Student: The target is the transcription factor FapR from a Synergistaceae bacterium: MQQAQKKVRQRRLLKLLEANPLMTDEDLARSLSVSVSTIRLDRALLNVPELRERMREMAEKASGPLSAMKRASLFGELLGLEPGQWGLSLLVPDIEMVSTEEGAIGGHYLFAQAATLALATVQQGSAWIESARLRFLRAVFAEERCIARSKVGTHKNGRSVVSVRTRVMDEDVFVARFILVTESEEPG

The starting minibinder is: MSEETEEERREREKKEFIEFLRPLKEAALEVGGNTPAVYLNIIELASRRQPDISDDETAEILLN

Predicted complex (target, then binder):
């Protein structure tokens, strides 16, 4: 009886993790109405890896190792990249980027973050910016966490449109639309 | 002239760390693609910012 109940619980645990590999021990304990200690023992017996290892396995299946991303020309910290689709980066400006006595950073740093993210997102080695349309929605100050998100829109006639929106907390501070020339492959 | 105790400082720093993670987590969920990879990058960045909080604890904060 206890052996059968244990086997049923462990089967349910595996099914939950199959549906969502990132359930925490607390999530599993709540879903299965047992203690976290019981969940940890079940994982050990079933050879279910720790949460971070499950994250790593999912990340590798979806897009390959993150270490393969090129970061040499990116301004800021790359948080994520789906080639040809979207990118995400963080910039936390330091005091050296301040350009006004009031503490505002130079707007060119926001442009640099956005432009380099857009180029990284299309992942075309010879791509270059043909045009950009941008707006600075407010001043940004040192230590404000600038989260830039790129999205690839249309791709036509060797050009890709990439939009970038930068936020601090829940507020948009910078928006841009880039037209990138991508290199056409030569025939033959 | 209040003096911050060590325990009060640790609690303040942990609260600030959770607030640092919040917009990063929201951005990861908003893009909706390869969230585990974005979380791993956030964890790596966070380990440099707050080394006293383990990577596993950071992962739990991001997922809860």
């Amino acid at each position: 009886m206890q052996q059968a109940q244990k086997k049923v619980r462990q089967r349910r645990l595996l099914k939950l993790l199959e549906a969502n590999p990132l359930m925490t021990d607390e999530d599993l304990a709540r879903s299965l109405s047992v203690s976290v200690s019981t969940i940890r023992l079940d994982r050990a017996l079933l050879n279910v890896p720790e949460l971070r290892e499950r994250m790593r396995e999912m990340a590798e299946k979806a897009s390959g190792p993150l270490s393969a991303m090129k970061r040499a020309s990116l301004f800021g910290e790359l948080l994520g990249l789906e080639p040809g689709q979207w990118g995400l980066s963080l910039l936390v400006p330091d005091i050296e980027m301040v350009s006004t006595e009031e503490g505002a950073i130079g707007g060119h740093y926001l442009f640099a973050q956005a432009a380099t993210l857009a180029l990284a997102t299309v992942q075309q080695g010879s791509a270059w910016i043909e045009s950009a349309r941008l707006r600075f929605l407010r001043a940004v100050f040192a230590e404000e966490r600038c989260i830039a998100r790129s999205k690839v829109g249309t791709h036509k006639n060797g050009r890709s449109v990439v939009s970038v929106r930068t936020r601090v907390m829940d507020e948009d501070v910078f928006v841009a639309r880039f037209i990138l020339v991508t290199e056409s492959e030569e025939p033959g | 002239m209040s003096e911050e105790t060590e325990e009060e400082r640790r609690e303040r720093e942990k609260k600030e760390f959770i607030e640092f993670l919040r917009p990063l987590k929201e951005a990861a969920l908003e893009v909706g693609g390869n969230t585990p990879a974005v979380y791993l990058n956030i964890i790596e960045l966070a380990s440099r910012r707050q080394p006293d909080i383990s990577d596993d604890e950071t992962a739990e904060i991001l997922l809860n």

Tutor: Every structure and outcome here is computed, not measured.

Student: With E30W, is the binder predicted to become less sticky?

Tutor: No, about equally sticky. In binder helix 1, Glu30 forms a salt bridge with target Arg167 and a backbone hydrogen bond to Arg149. Tryptophan instead lies against both, plus Ile147 and Arg165, perhaps compensating with surface contact. We keep Glu30.

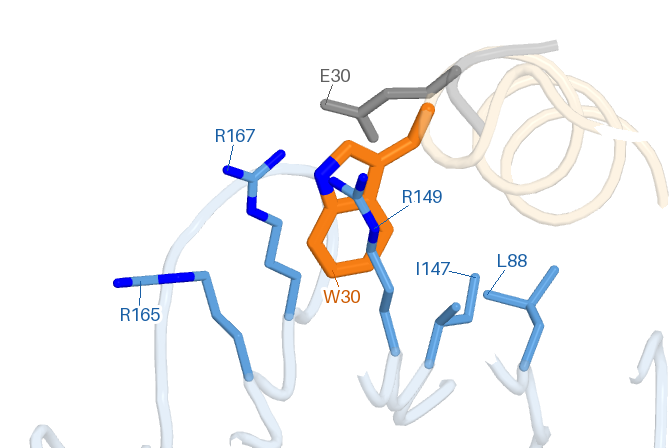
E30W near target Arg149 and Arg167, with the old side chain gray, the new orange and target residues blue. Only one of the repeated predictions is pictured each time, with dashes for its possible hydrogen bonds; the text goes by what most predictions agree on, which may be fewer bonds.

Student: What happens to predicted binding with F17Y/A37E/R49Q?

Tutor: It improves, making this the working design. In binder helix 2, Glu37 rests on target Ala59, which alanine only grazed, and Gln49 brushes target Arg145. Binder position 17 still has no lasting contact, while binder Arg22 gains a salt bridge with target Asp170. No single mutation can be credited.

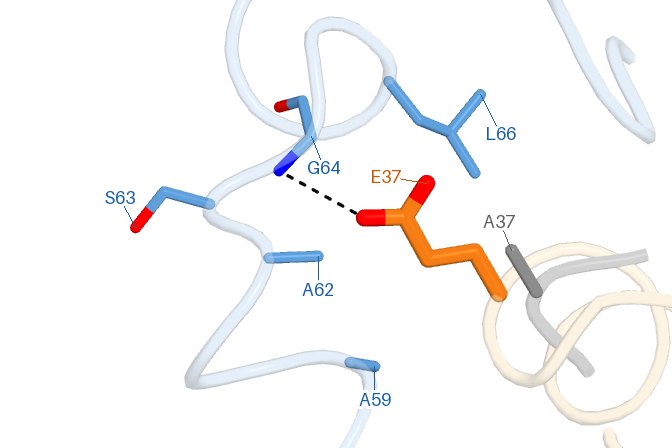
A37E near target Ala59, Ala62 and Ser63.

Student: Does R22K/V38Q/D55E strengthen the predicted hold?

Tutor: No, it gets much weaker, with no reliable bound structure. Previously, binder Arg22 and Asp55 paired with target Asp170 and Arg52, and binder Val38 touched target Trp86. The charges are preserved, so polar glutamine beside that ring is one suspect.

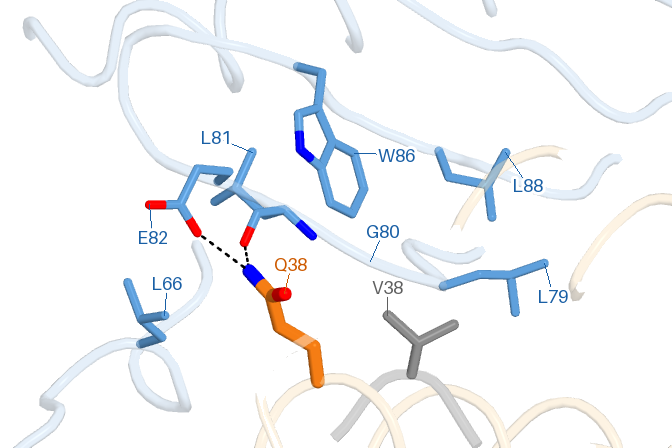
V38Q near target Leu79 and Trp86.

Student: Up, down or flat: how does G33M/L40D/D55W affect predicted binding?

Tutor: Far down, again without a trustworthy placement. Aspartate replaces binder Leu40's greasy contact with target Met55 and Arg56, tryptophan cannot keep the salt bridge to target Arg52, and methionine enlarges a binder loop residue near target Trp86. Any could contribute.

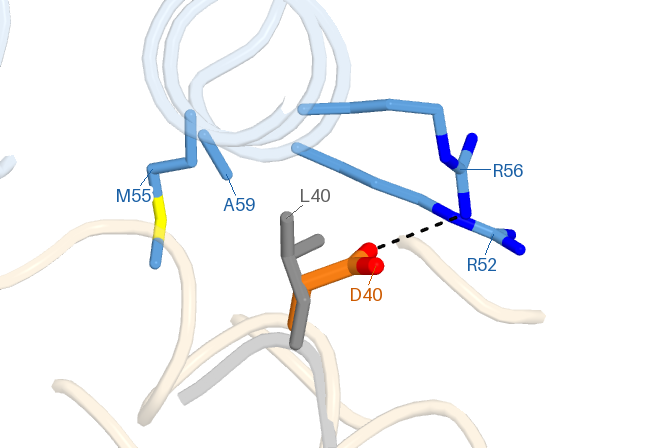
L40D near target Met55 and Arg56.

Student: Good or bad for predicted binding: N41L?

Tutor: Good, and we carry it forward. Asn41, in binder helix 2, touches target Leu79 and hydrogen-bonds to its backbone. Leucine loses the bond but keeps a nonpolar contact. Binder Tyr17 also gains contact with target Arg145, and binder Phe20 with Leu90 and Ile147, so the benefit may come from resettling elsewhere.

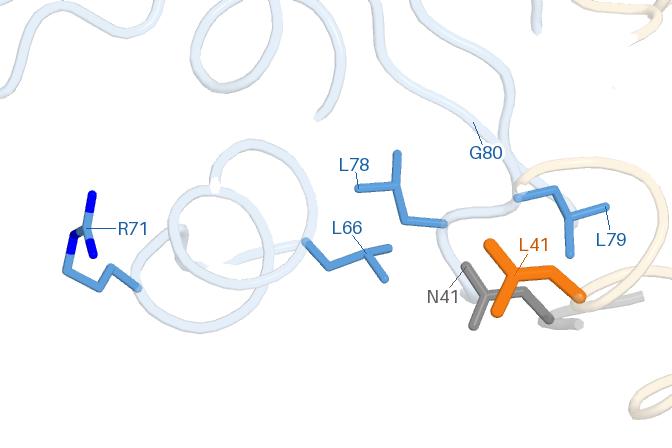
N41L near target Leu79.

Student: Is V38I/L41Q/L45N predicted to make the binder less sticky?

Tutor: Yes, much less. In binder helix 2, Ile38 presses on target Gly80 and Trp86, and Gln41 still touches Leu79. Asn45 trades leucine's contacts with target Leu79 and Leu90 for a hydrogen bond to Glu77, plausibly leaving that greasy patch poorly covered.

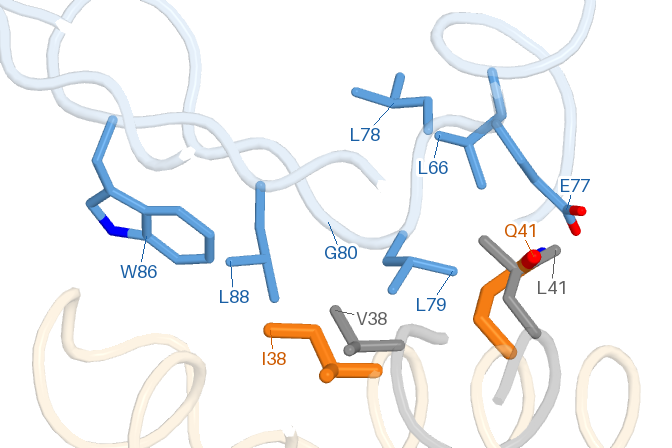
L41Q and V38I near target Leu79, Gly80 and Trp86.

Student: What happens to modelled binding with E26P/A27E/I43L?

Tutor: It weakens greatly, and no convincing complex emerges. Binder Glu26 sat near the like-charged target Asp170, but proline may disrupt helix 1. Glutamate may crowd binder Ala27's spot against target Arg149, and leucine reshapes the side chain touching target Met55.

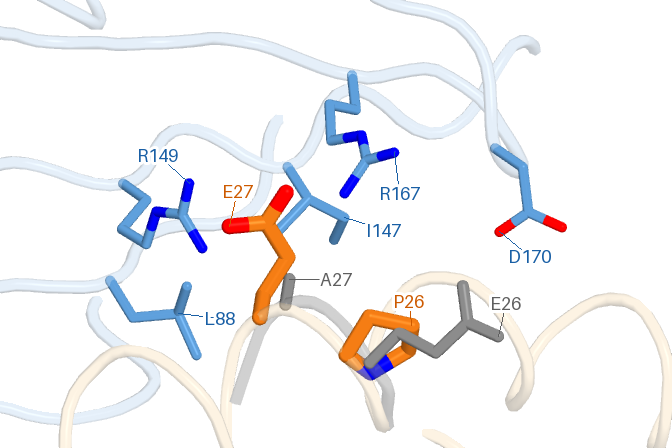
A27E and E26P near target Arg149 and Asp170.

Student: Does F20L/Q49M/D56N strengthen predicted binding?

Tutor: No, it falls sharply, leaving the placement uncertain. Binder Gln49 and Asp56 had little contact, whereas Phe20, in helix 1, covered target Leu90, Arg145 and Ile147. Losing that ring is the likeliest cause, though it isn't isolated.

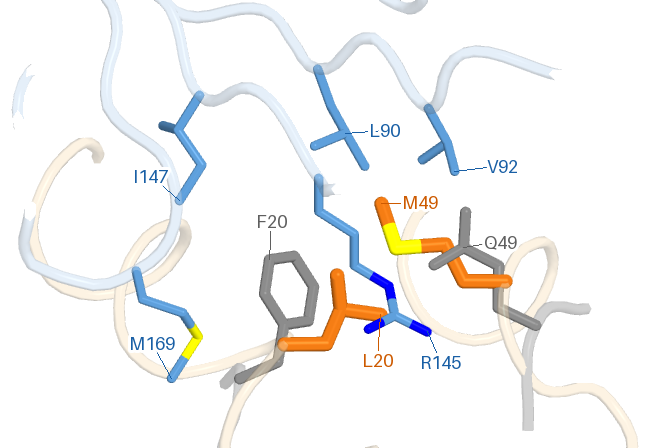
F20L and Q49M overlaid on the working design's pose, near target Leu90, Arg145 and Ile147.

Student: Up, down or flat for P23A/L29E/L41N?

Tutor: Up, in the prediction, so this becomes the working design. Binder Asn41 regains its hydrogen bond to the backbone of target Leu79. In binder helix 1, Ala23 touches target Met169 as proline did, and position 29 stays off the target. Binder Glu26 no longer sits close to target Asp170, though Arg22's salt bridge there also goes.

Student: But didn't leucine beat asparagine at 41?

Tutor: As a lone change, yes. The other mutations may outweigh the reversal, perhaps because alanine suits a helix better than proline and glutamate suits an exposed site. The contacts don't settle it.

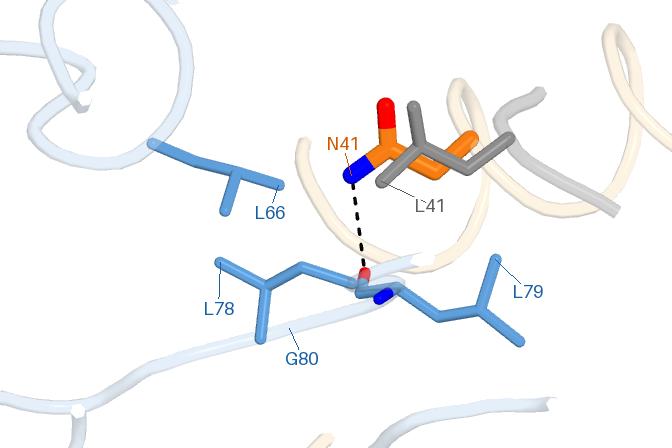
L41N near target Leu79 and Gly80.

Student: Good or bad for expected binding: F20L/V31N/D56E?

Tutor: Very bad. Binder Leu20 keeps target Arg145 but loses Leu90 and Ile147. Binder Asn31 keeps valine's contacts with target Trp86 but loses Arg149 and Lys151. In binder helix 3, Glu56 gains backbone hydrogen bonds to target Leu51 and Arg52 but approaches the negative Glu50. Thinner nonpolar contact probably dominates.

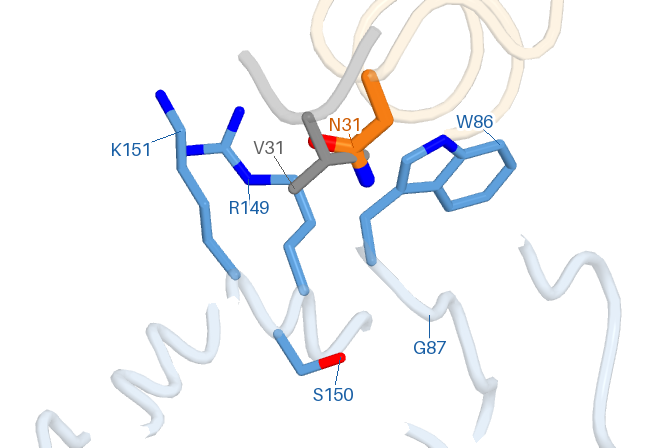
V31N near target Trp86, Arg149 and Lys151.

Student: With Y17H/E30Y/G32R, is the binder predicted to become less sticky?

Tutor: Yes, far less. Binder His17 only skims target Arg145, where tyrosine rested. Binder Tyr30 lies against target Arg149 and Lys151 but forfeits glutamate's salt bridges to Arg149 and Arg167. Binder Arg32, like glycine, scarcely reaches target Trp86. Since Trp30 was tolerated earlier, lost charge pairing may not be the whole explanation.

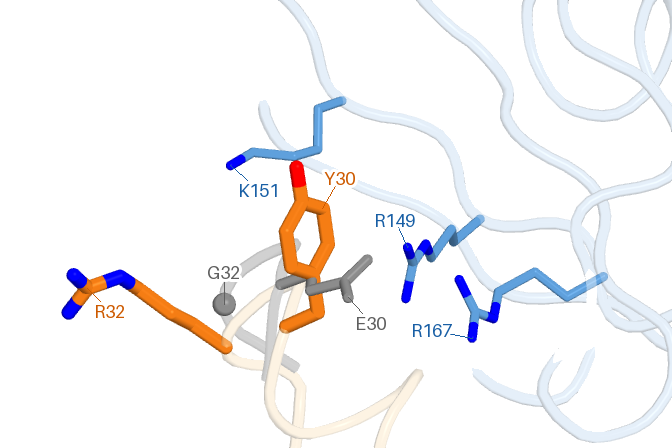
E30Y and G32R near target Arg149, Lys151 and Arg167.

Student: What happens to predicted binding with V38I alone?

Tutor: It gets weaker. Binder Val38 touches target Trp86. Isoleucine adds contact with Gly80, but binder Asn41 stops nestling against target Leu79. The extra methylene seems to crowd a tight site.

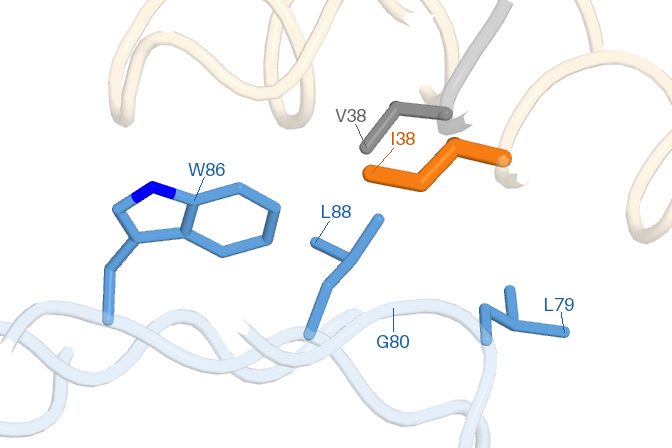
V38I near target Leu79, Gly80 and Trp86.

Student: Does L24T/P36L/Y39F strengthen the modelled hold?

Tutor: No, it weakens greatly. Binder Thr24, smaller and more polar than leucine, keeps target Ile147 but loses Leu79, a plausible cost. In binder helix 2, Leu36 adds target Leu22 to proline's contact with Met58, while position 39 remains peripheral.

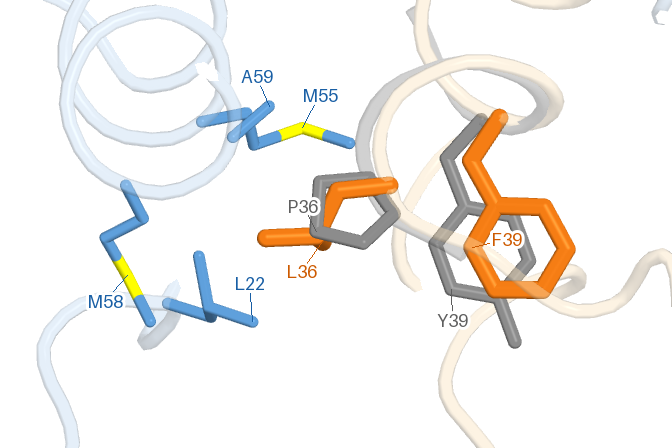
P36L and Y39F near target Leu22, Met55 and Met58.

Student: Up, down or flat for A23V/A27T/V38K?

Tutor: Predicted binding goes far down, despite new contacts. Binder Val23 still touches target Met169, Thr27 adds a hydrogen bond to target Arg167, and Lys38 forms a salt bridge with target Glu82. Crowding at 38 would fit the isoleucine result, but all three side chains grow.

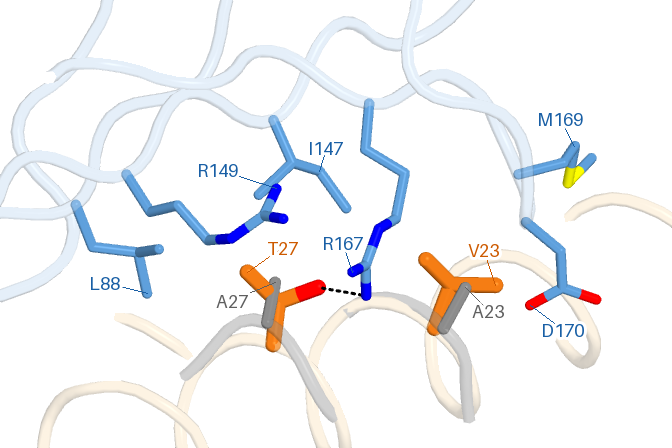
A27T and A23V near target Arg149, Arg167 and Met169.

Student: Good or bad for predicted binding: F20D/L40F/D55S?

Tutor: Very bad. Binder Asp20 pairs with target Arg145 but abandons Leu90 and Ile147, probably a poor trade. Binder Phe40 keeps leucine's contacts and adds target Arg52, while binder Ser55 reduces the salt bridge with Arg52 to a hydrogen bond.

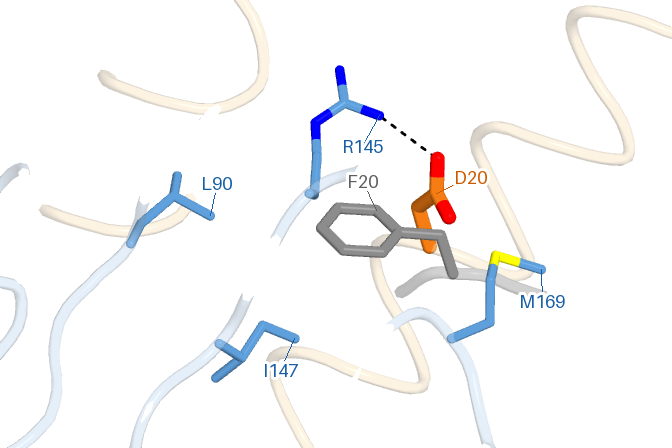
F20D near target Leu90, Arg145 and Ile147.

Student: Which design comes out best overall?

Tutor: The one carrying F17Y/P23A/L29E/A37E/R49Q, predicted to bind far better than the start, with a confidently modelled interface: MSEETEEERREREKKEYIEFLRALKEAAEEVGGNTPEVYLNIIELASRQQPDISDDETAEILLN

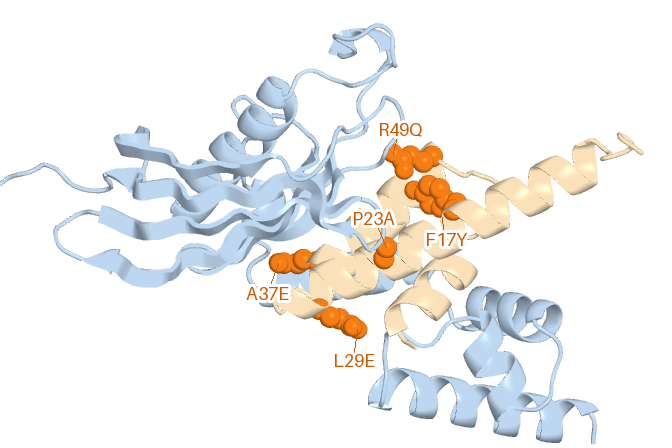
The final complex, with the target pale blue, the binder pale orange and changed side chains as orange spheres.

Student: So what does this target want?

Tutor: The predictions favor nonpolar cover for the target's strands: binder Phe20 over Leu90 and Ile147, Leu24 and Leu45 around Leu79, and Val31 and a compact Val38 against Trp86. Binder Leu40 and Ile43 cover Met55 on a target helix. Binder position 41 accepts leucine or hydrogen-bonding asparagine.

Around that core, binder Glu30 pairs with target Arg149 and Arg167, although tryptophan was tolerated there. Binder Glu44, Arg48 and Asp55 pair with target Arg56, Glu77 and Arg52, respectively.

The predictions argue against enlarging binder Val38. More tentatively, since those mutations came in groups, they discourage shrinking Phe20, enlarging Ala27, or trading the nonpolar core for polar contacts.